# Reading an Acetyltransferase Surface, One Substitution at a Time

The surface covered by the binder is a patchwork: a helix edge and its neighbouring loop, the faces of several strands, and a loop rich in backbone polar groups. It belongs to the ribosomal protein S18 acetylase RimI-like enzyme from Micrococcales. Enzymes of this family transfer acetyl groups from acetyl-coenzyme A. Every structure and outcome described here was computed; nothing was measured.

Target sequence: MNSMSGFADYRPGESEARADLTIRPAAPADLEPMLVLQELAGRPTYPQSLRAAIDDVGRLVVVAFAGDELAGWSKTHFYEERDGAAPAGQYLGGVEVAPDWRRRGVATALTDARLNWIAERAESAWYTVNVGNRASLELHRRWGFTEVARASSFHGVEFSGGAGLLLRADLNGNVATGRHTGTTPSTKGS

Starting binder, a 65-residue minibinder: MRTSRQFNSIDALADYIRRKGLSKEDAQILLEVFMEVGWDGNGYSPDVENSPSYRAAKRFYDSLQ

In silico complex, binder last:
């Protein structure tokens, strides 16, 4: 029935299948297109810290490519010391998704990759967010993030309106390849 | 290998830079890390520019240029 063929510039319909993505750690050559995505999001870019993060074995910077096009990227942060209610440990950072690739599973794929990486190194992943960011909160429930604290700041990040949330995901047994099984590491080195 | 160490406050970071006599390049990296996480935590809201800790870090960072 839908045999209407013709000059169609664009398909209506916002329900998009998940993009076919290559997910991998960022390399130095990815820096420039990553900065372009930050600029498109309307935030300042900090090239020296991003370049350092790509080389930092204690952090992950991960990219998502659709063919040769950078569809998005994301990173982790590591805090060596506790700050009040916010523990030391592995934290999710921000996610950048190119406008043309939004709502196609890019943020989910990047978050899966970061949590798999964290699970090889820790039993918990941490995430801080402004309480008003309901979209982020709903997205992260997918991985079992639950609220553990509220404060006006965590780890030097001050939250607009004074309302920050600290959330935790328990990674024991929840992550695919390389998963940690709920045993306490007995060979923890120095 | 150079790390992008995180600090819990701009005062702690500034004190560390001064006491250790960090190079301009190393100080810039650490200040950039500090400022970047402020944007991450607030969903890229421009209100970050009004945060006292962010503004203090930005002033220090700009003074190194």
């Amino acid at each position: 029935m839908n045999s209407m063929s013709g000059f169609a510039d664009y398909r209506p319909g916002e329900s998009e299948a998940r993009a076919d993505l290559t997910i991998r750690p960022a390399a130095p050559a990815d820096l420039e297109p990553m900065l372009v995505l930050q600029e498109l999001a309307g935030r300042p870019t900090y090239p020296q810290s991003l370049r350092a993060a790509i080389d930092d074995v204690g952090r992950l910077v991960v990219v998502a490519f659709a063919g040769d096009e950078l569809a998005g990227w994301s990173k982790t942060h590591f805090y060596e010391e506790r700050d009040g209610a916010a523990p030391a440990g592995q934290y999710l950072g921000g996610v950048e998704v190119a406008p043309d690739w939004r709502r196609r599973g890019v943020a989910t794929a990047l978050t899966d990759a970061r949590l798999n990486w964290i699970a090889e190194r820790a039993e918990s992943a941490w995430y801080t967010v402004n309480v008003g960011n309901r979209a982020s909160l709903e997205l992260h429930r997918r991985w079992g993030f639950t609220e553990v604290a509220r404060a006006s700041s965590f780890h030097g990040v001050e939250f607009s309106g004074g309302a920050g949330l600290l959330l935790r995901a328990d990674l024991n047994g929840n992550v695919a390849t390389g998963r940690h099984t709920g045993t306490t590491p007995s060979t923890k080195g120095s | 290998m150079r790390t992008s160490r995180q600090f819990n406050s701009i005062d702690a970071l500034a004190d560390y830079i001064r006491r250790k006599g960090l190079s301009k390049e190393d100080a810039q990296i650490l200040l950039e890390v500090f400022m970047e996480v402020g944007w991450d935590g607030n969903g890229y809201s421009p209100d970050v520019e009004n945060s006292p800790s962010y503004r203090a870090a930005k002033r220090f960072y700009d003074s190194l240029q």

In the starting model, the binder's first loop (Ser4 to Asn8) ran from the target's Asp56 and Arg59 past strand residues His77 to Tyr79 to the loop at His155 and Gly156. Its second helix supplied the centre. There, Glu32 met the target's Tyr46, Gln48 and Ser49, Asp40 paired with Arg43 and Lys75, and Asn42 bonded to Asn130, Glu158 and Ser160. Binder residues Ser51, Ser53 and Tyr54 completed the edge. Each round below altered the working design, meaning the best design so far.

## Round 1: V33I and E36D

Both substitutions lay on the second helix. Set against the working design, the V33I and E36D variant was predicted to bind about the same, and neither change was kept. Val33 had rested on the target's Ser49, and Ile33 made only light contact there and with Arg59. Asp36 still paired with Lys75 and added Arg43. The preserved negative charge probably explains why the shorter side chain was tolerated.

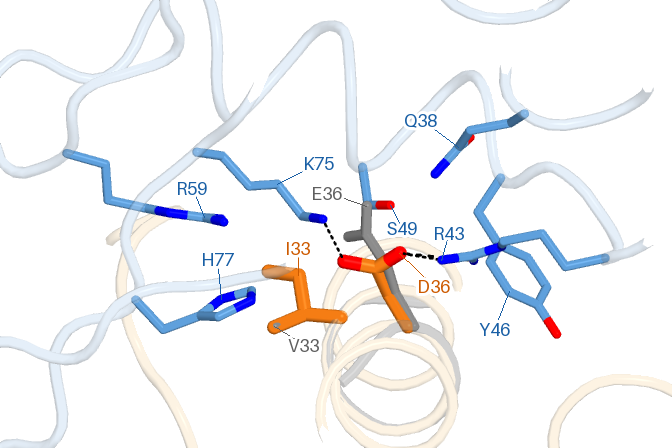
The V33I and E36D substitutions near target residues Ser49, Arg43, Tyr46 and Lys75, with the old side chains gray, the new ones orange and the target's residues blue. These views use one predicted model apiece and draw its polar contacts as dashes; the discussion ignores those that don't recur across predictions.

## Round 2: F34N and G41A

Here the second helix received F34N and G41A. Of the two, the better predicted binder was the working design, so it stood unchanged. Phe34 had only grazed the target's Gly156, and Asn34 made no lasting contact. Ala41 kept the backbone bond to Asn130 and gained contact with Phe159. The contacts do not account for the loss, nor do they say which substitution caused it.

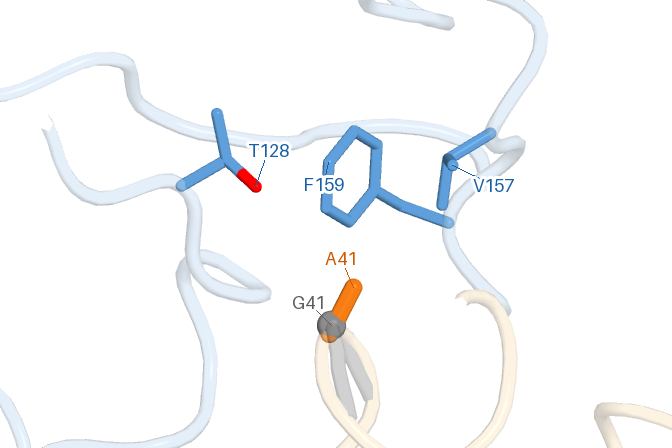
The G41A substitution beside target residues Thr128, Val157 and Phe159.

## Round 3: E32K, D40P, G41E and Y61F

Three substitutions fell on the second helix and one, Y61F, on the last. With all four, the binder was predicted to rank far below the working design, and none was carried forward. The variant had no reliably modelled pose, so its new contacts cannot be read. In the working design, Glu32 bonded to Gln48 and Ser49, while Asp40 paired with Arg43 and Lys75. Losing Asp40's negative charge beside those basic residues may have contributed, but the four effects cannot be separated.

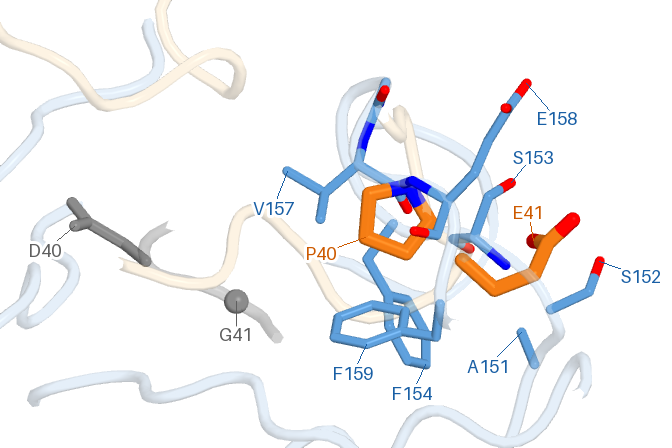
The D40P and G41E substitutions, laid onto the earlier design's pose, near target residues Gly156, Val157, Glu158 and Phe159.

## Round 4: N8Y and S53I

N8Y changed the first loop and S53I the last helix. Together they were expected to weaken the complex greatly, and the working design remained in place. Asn8 had bonded to the target's Arg82 backbone, His155 and Gly156, and Ser53 to Glu158. The variant's own placement was too uncertain to interpret. Replacing a compact amide with a large aromatic ring plausibly disrupted the polar site around Asn8, though S53I may share the blame.

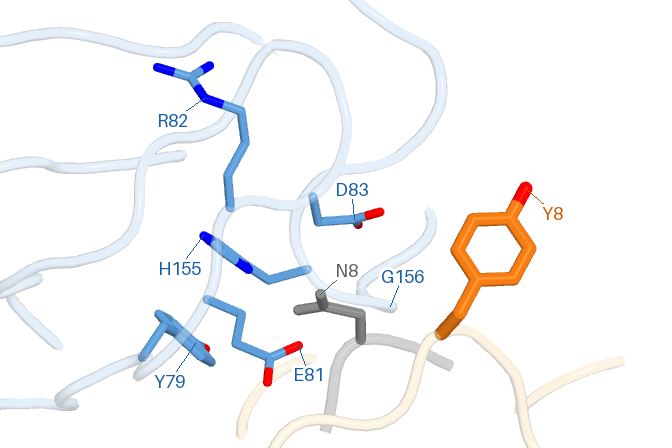
The N8Y substitution near target residues Arg82, Asp83, His155 and Gly156.

## Round 5: S4T and G38F

S4T altered the first loop and G38F the second helix. The pair was a predicted gain for binding, and both substitutions entered the working design. Thr4 kept the bonds to the target's Asp56 and Arg59 and also reached Ala52 and Ala53. Phe38 settled against Val157, which Gly38 had only brushed. Added nonpolar surface at both sites is a likely reason, but the round does not show how much each contributed.

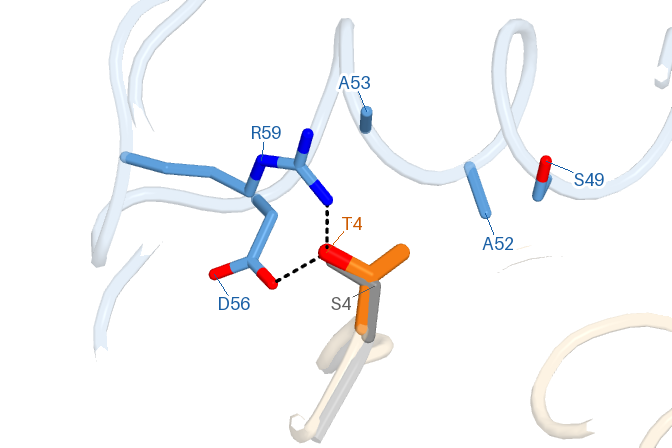
The S4T substitution near target residues Ala52, Ala53, Asp56 and Arg59.

## Round 6: Q28I, V37S, G41A and S51L

Three substitutions on the second helix joined S51L in the loop before the last. This set appeared beneficial to binding in the prediction, and all four were carried forward. Ile28 stayed against the target's Gln48 but gave up a hydrogen bond. Ser37 touched His77 and Val157 more lightly than Val37 had. Ala41 and Leu51 both gained contact with Phe159, and that extra nonpolar contact may have outweighed the losses. G41A, present in the weaker Round 2 variant, was evidently acceptable in this company.

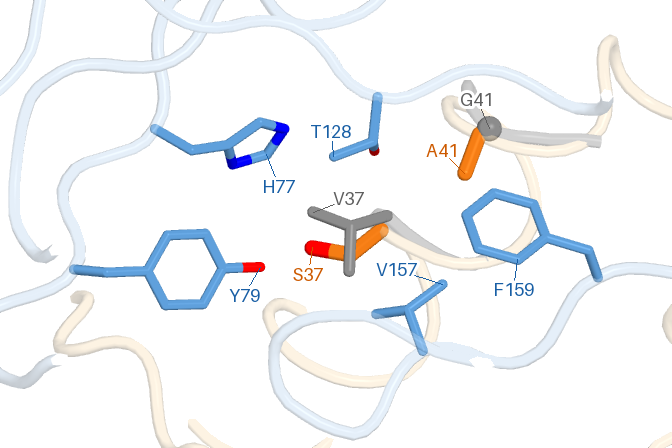
The V37S and G41A substitutions near target residues His77, Tyr79, Val157 and Phe159.

## Round 7: R2N, I29V, F38L and Y54F

These substitutions spanned the first loop, the second helix and the last. Compared with the working design, the variant was predicted to bind more weakly, and none was retained. Val29 still met the target's Gln48 and Ala52, and Leu38 still met Val157 and Glu158. Phe54 lost the hydrogen bond to Tyr46, as expected without a hydroxyl. Which change did the harm is unresolved.

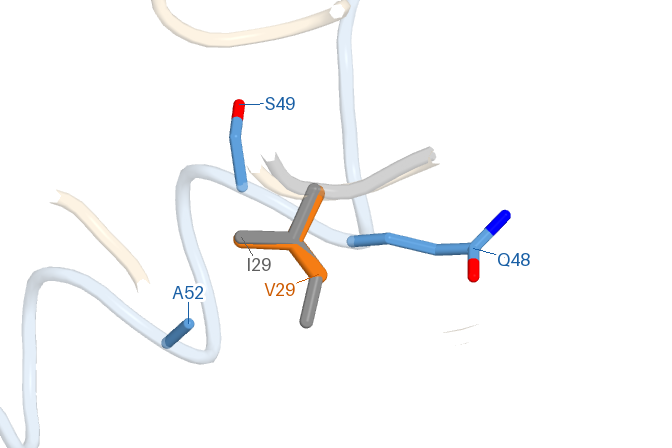
The I29V substitution near target residues Gln48, Ser49 and Ala52.

## Round 8: V33G and S53A

V33G trimmed the second helix and S53A the last. Of the working design and this variant, neither was clearly the better predicted binder, and the working design was left as it was. Gly33 made a backbone bond to the target's Ser49. Ala53 kept its backbone bond to Glu158 while losing the side-chain one. That surviving backbone bond may be why the hydroxyl seemed dispensable.

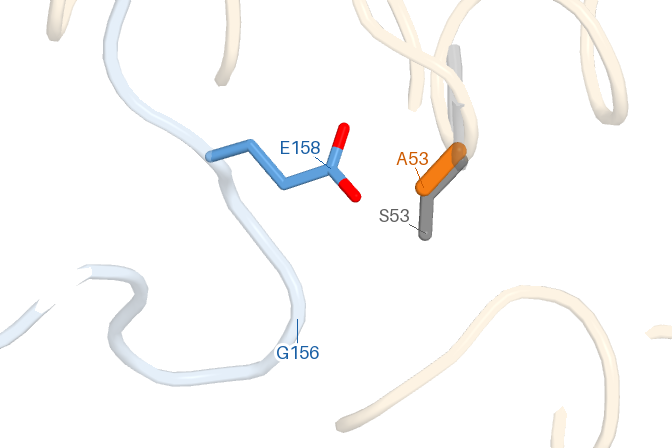
The S53A substitution near target residues Gly156 and Glu158.

## Round 9: E36S and D40E

Two acidic positions on the second helix were changed. With E36S and D40E, the binder was predicted to rank roughly alongside the working design, which did not change. Ser36 lost the salt bridge to the target's Lys75 but stayed against Tyr46. Glu40 kept its own salt bridge to Lys75 and its bonds to His77 and the Gly94 backbone. One retained negative charge near Lys75 was probably enough.

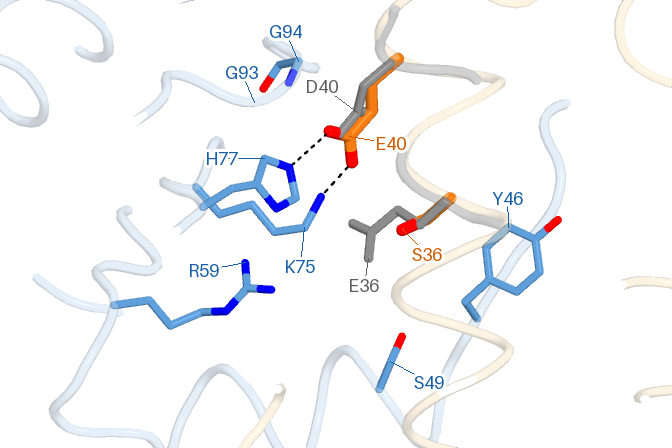
The E36S and D40E substitutions near target residues Tyr46, Lys75, His77 and Gly94.

## Round 10: F7I, I29L, E32D and Y44P

F7I lay in the first loop, I29L and E32D on the second helix, and Y44P just beyond it. The set was expected to weaken the complex severely, and none was adopted. Asp32 retained contact with the target's Tyr46 and Ser49 but lost Gln48 and its hydrogen bonds. Pro44 gave up Arg43, Pro44 and Glu96 for Ala41 and Gly42. Asp32's shorter reach may have mattered, as may the lost aromatic ring at position 44.

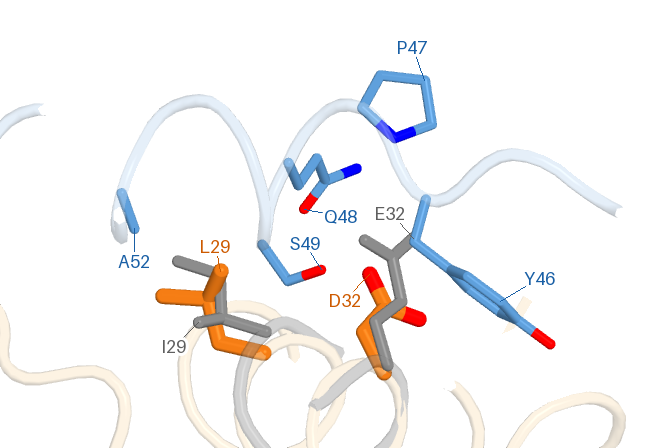
The I29L and E32D substitutions near target residues Tyr46, Gln48, Ser49 and Ala52.

## Round 11: E32W, Y44L, D47E and P52A

Positions 32 and 44 changed again, along with D47E and P52A farther along the chain. The combination was a predicted loss for binding, and the working design stayed in force. Trp32 spread over the target's Pro44, Thr45, Tyr46 and Ser49 but lost every hydrogen bond Glu32 had made. Leu44 kept Arg43 and lost Glu96. Broader contact apparently did not make up for the missing polar bonds, though no single substitution can be held responsible.

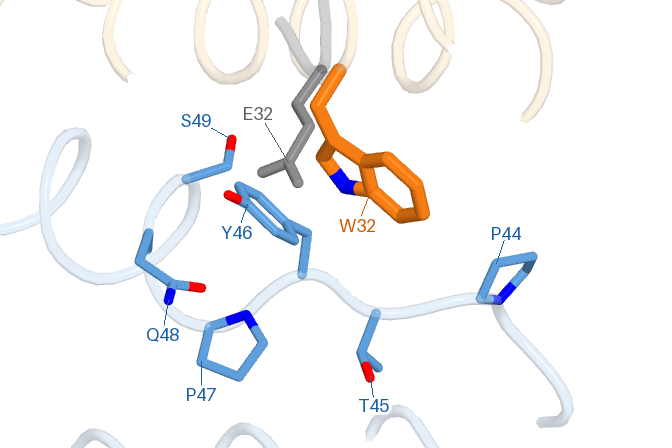
The E32W substitution near target residues Pro44, Thr45, Tyr46, Gln48 and Ser49.

## Round 12: I29T and D40E

Both substitutions were on the second helix. Together they appeared largely inconsequential for predicted binding, and neither was kept. Thr29 made only slight contact with the target's Gln48, Ser49 and Ala52. Glu40 preserved all of Asp40's contacts, including the salt bridge to Lys75. The shared negative charge is the likely reason aspartate and glutamate were interchangeable here.

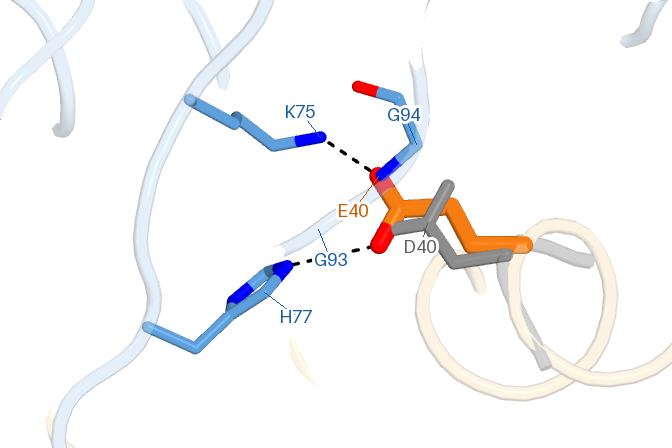
The D40E substitution near target residues Lys75, His77, Gly93 and Gly94.

## Round 13: T3N, V33I, S37Q and Y54F

This set touched the first loop, the second helix and the last. Against the working design, the variant was predicted to bind about equally well, and nothing was carried forward. Gln37 gained a hydrogen bond to the target's His77, while Phe54 lost the one to Tyr46. Asn3 and Ile33 made little or no contact. The gain and the loss may have offset each other.

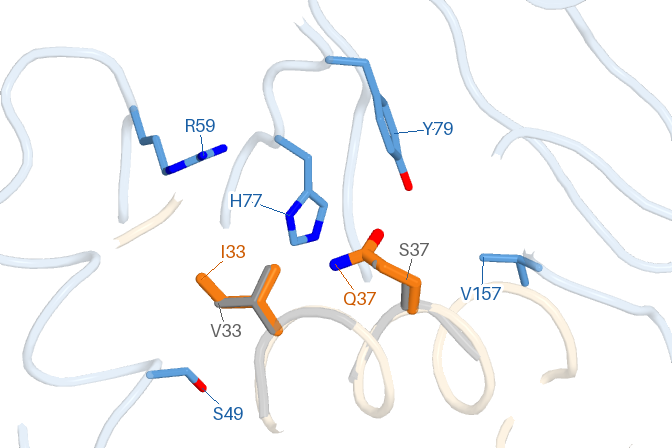
The V33I and S37Q substitutions near target residues Ser49, His77, Tyr79 and Val157.

## Round 14: Q6E, E32Y, F34M and N42F

One first-loop residue and three on the second helix were replaced. Of the two designs, the working design was by far the better predicted binder, and it was retained. The variant's modelled pose shifted. Glu6 lost its strand contacts, and Tyr32 lost Glu32's hydrogen bonds. Phe42 still touched the target's Asn130 and Phe159 but could not replace Asn42's bonds to Asn130, Glu158 and Ser160. Loss of polarity at positions 32 and 42 is a plausible shared cause.

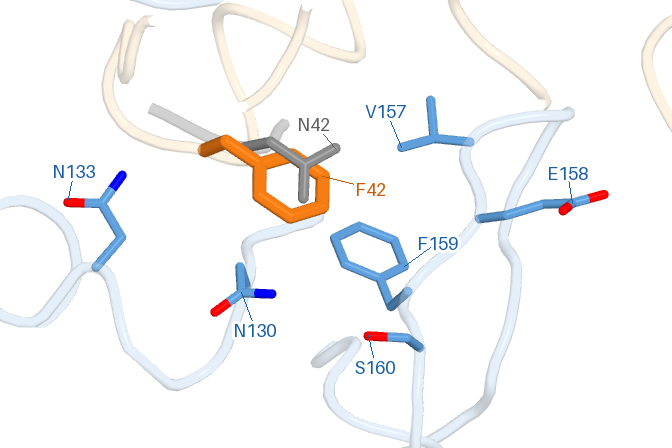
The N42F substitution near target residues Asn130, Glu158, Phe159 and Ser160.

## Round 15: E25D, F34M, S37L and F38P

All four substitutions sat on the second helix. With them, the binder was predicted to rank below the working design, which was kept intact. Leu37 gained contact with the target's His77 and Val157, and Asp25 behaved much like Glu25. Met34 lost its light touch on the loop, while Pro38 lost Glu158 and most of Val157. Proline's smaller side chain may explain the thinner contact at position 38, but not necessarily the whole result.

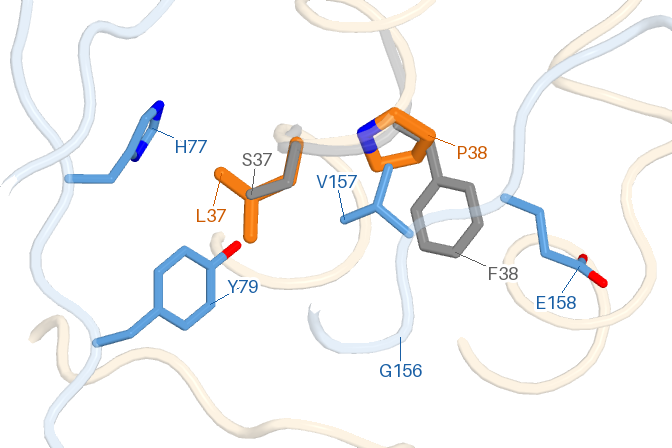
The S37L and F38P substitutions near target residues His77, Tyr79, Val157 and Glu158.

## Round 16: E36S and S53A

Two substitutions seen earlier in other company were now paired. They were expected to leave the complex about as strong as before, and the working design was not altered. Ser36 again lost the salt bridge to the target's Lys75 and kept Tyr46, while Ala53 again kept its backbone bond to Glu158. Asp40's continuing negative charge beside Lys75 may have softened the first loss.

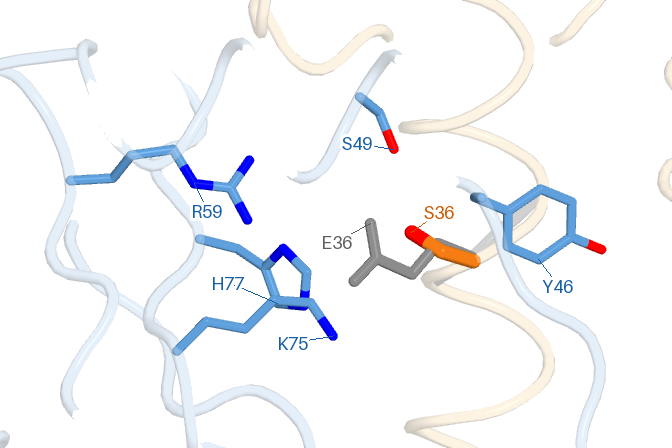
The E36S substitution near target residues Tyr46, Ser49 and Lys75.

## Round 17: Q6E and R59K

Q6E returned in the first loop, beside R59K on the binder's last helix. The pair was close to binding-neutral by prediction, and neither was adopted. Glu6 held its contacts with the target's His77, Phe78 and Tyr79 and formed a salt bridge with the target's Arg59, as opposite charges allow. The binder's own residue 59 made no lasting contact in either form.

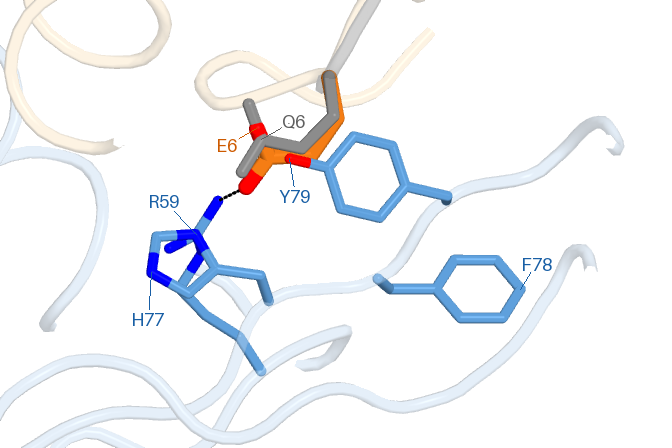
The Q6E substitution near target residues Arg59, His77, Phe78 and Tyr79.

## The best design

The best design was the one that emerged from Round 6, carrying S4T, Q28I, V37S, G38F, G41A and S51L. It was predicted to rank far above the starting binder, with a confidently modelled interface.

Final binder sequence: MRTTRQFNSIDALADYIRRKGLSKEDAIILLEVFMESFWDANGYSPDVENLPSYRAAKRFYDSLQ

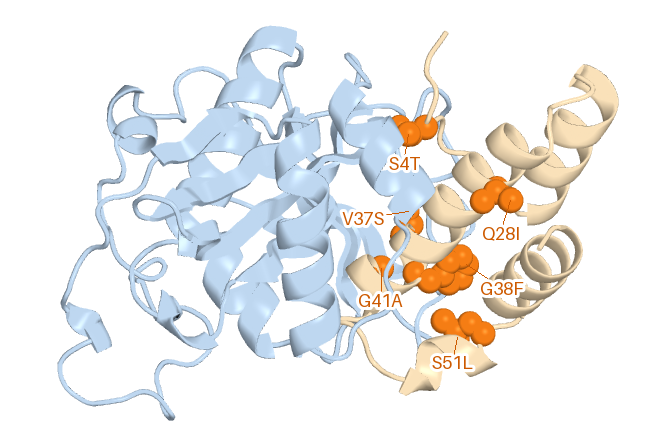
The whole final complex, with the target pale blue, the binder pale orange and the side chains that differ from the start shown as orange spheres.

## What this target wants from a binder

The predictions favor a polar framework with nonpolar contact filling the gaps. At position 32, glutamate is the safest choice: lysine, aspartate, tryptophan and tyrosine all appeared in weaker variants, though always with other changes. Position 40 wants an acid facing the target's Lys75, and either aspartate or glutamate served. Asn8 and Asn42 are best left as compact amides, since the variants with aromatic replacements fared much worse, again in combination.

Nonpolar surface seems useful near the target's Val157 and Phe159, where Phe38, Ala41 and Leu51 sit, and threonine at position 4 suits the alanines beside Asp56. Tyr44 is worth keeping, as both variants that lost it were weaker. So is Phe34, although its sparse contacts do not explain why.

Other positions look forgiving. Position 33 accepted isoleucine or glycine, position 36 aspartate or serine, and position 53 alanine, while Y54F was tolerated in one of its two rounds. The main things to avoid are proline at position 40, which appeared in a much weaker variant, and trading the hydrogen bonds of Glu32 or Asn42 for bulk alone.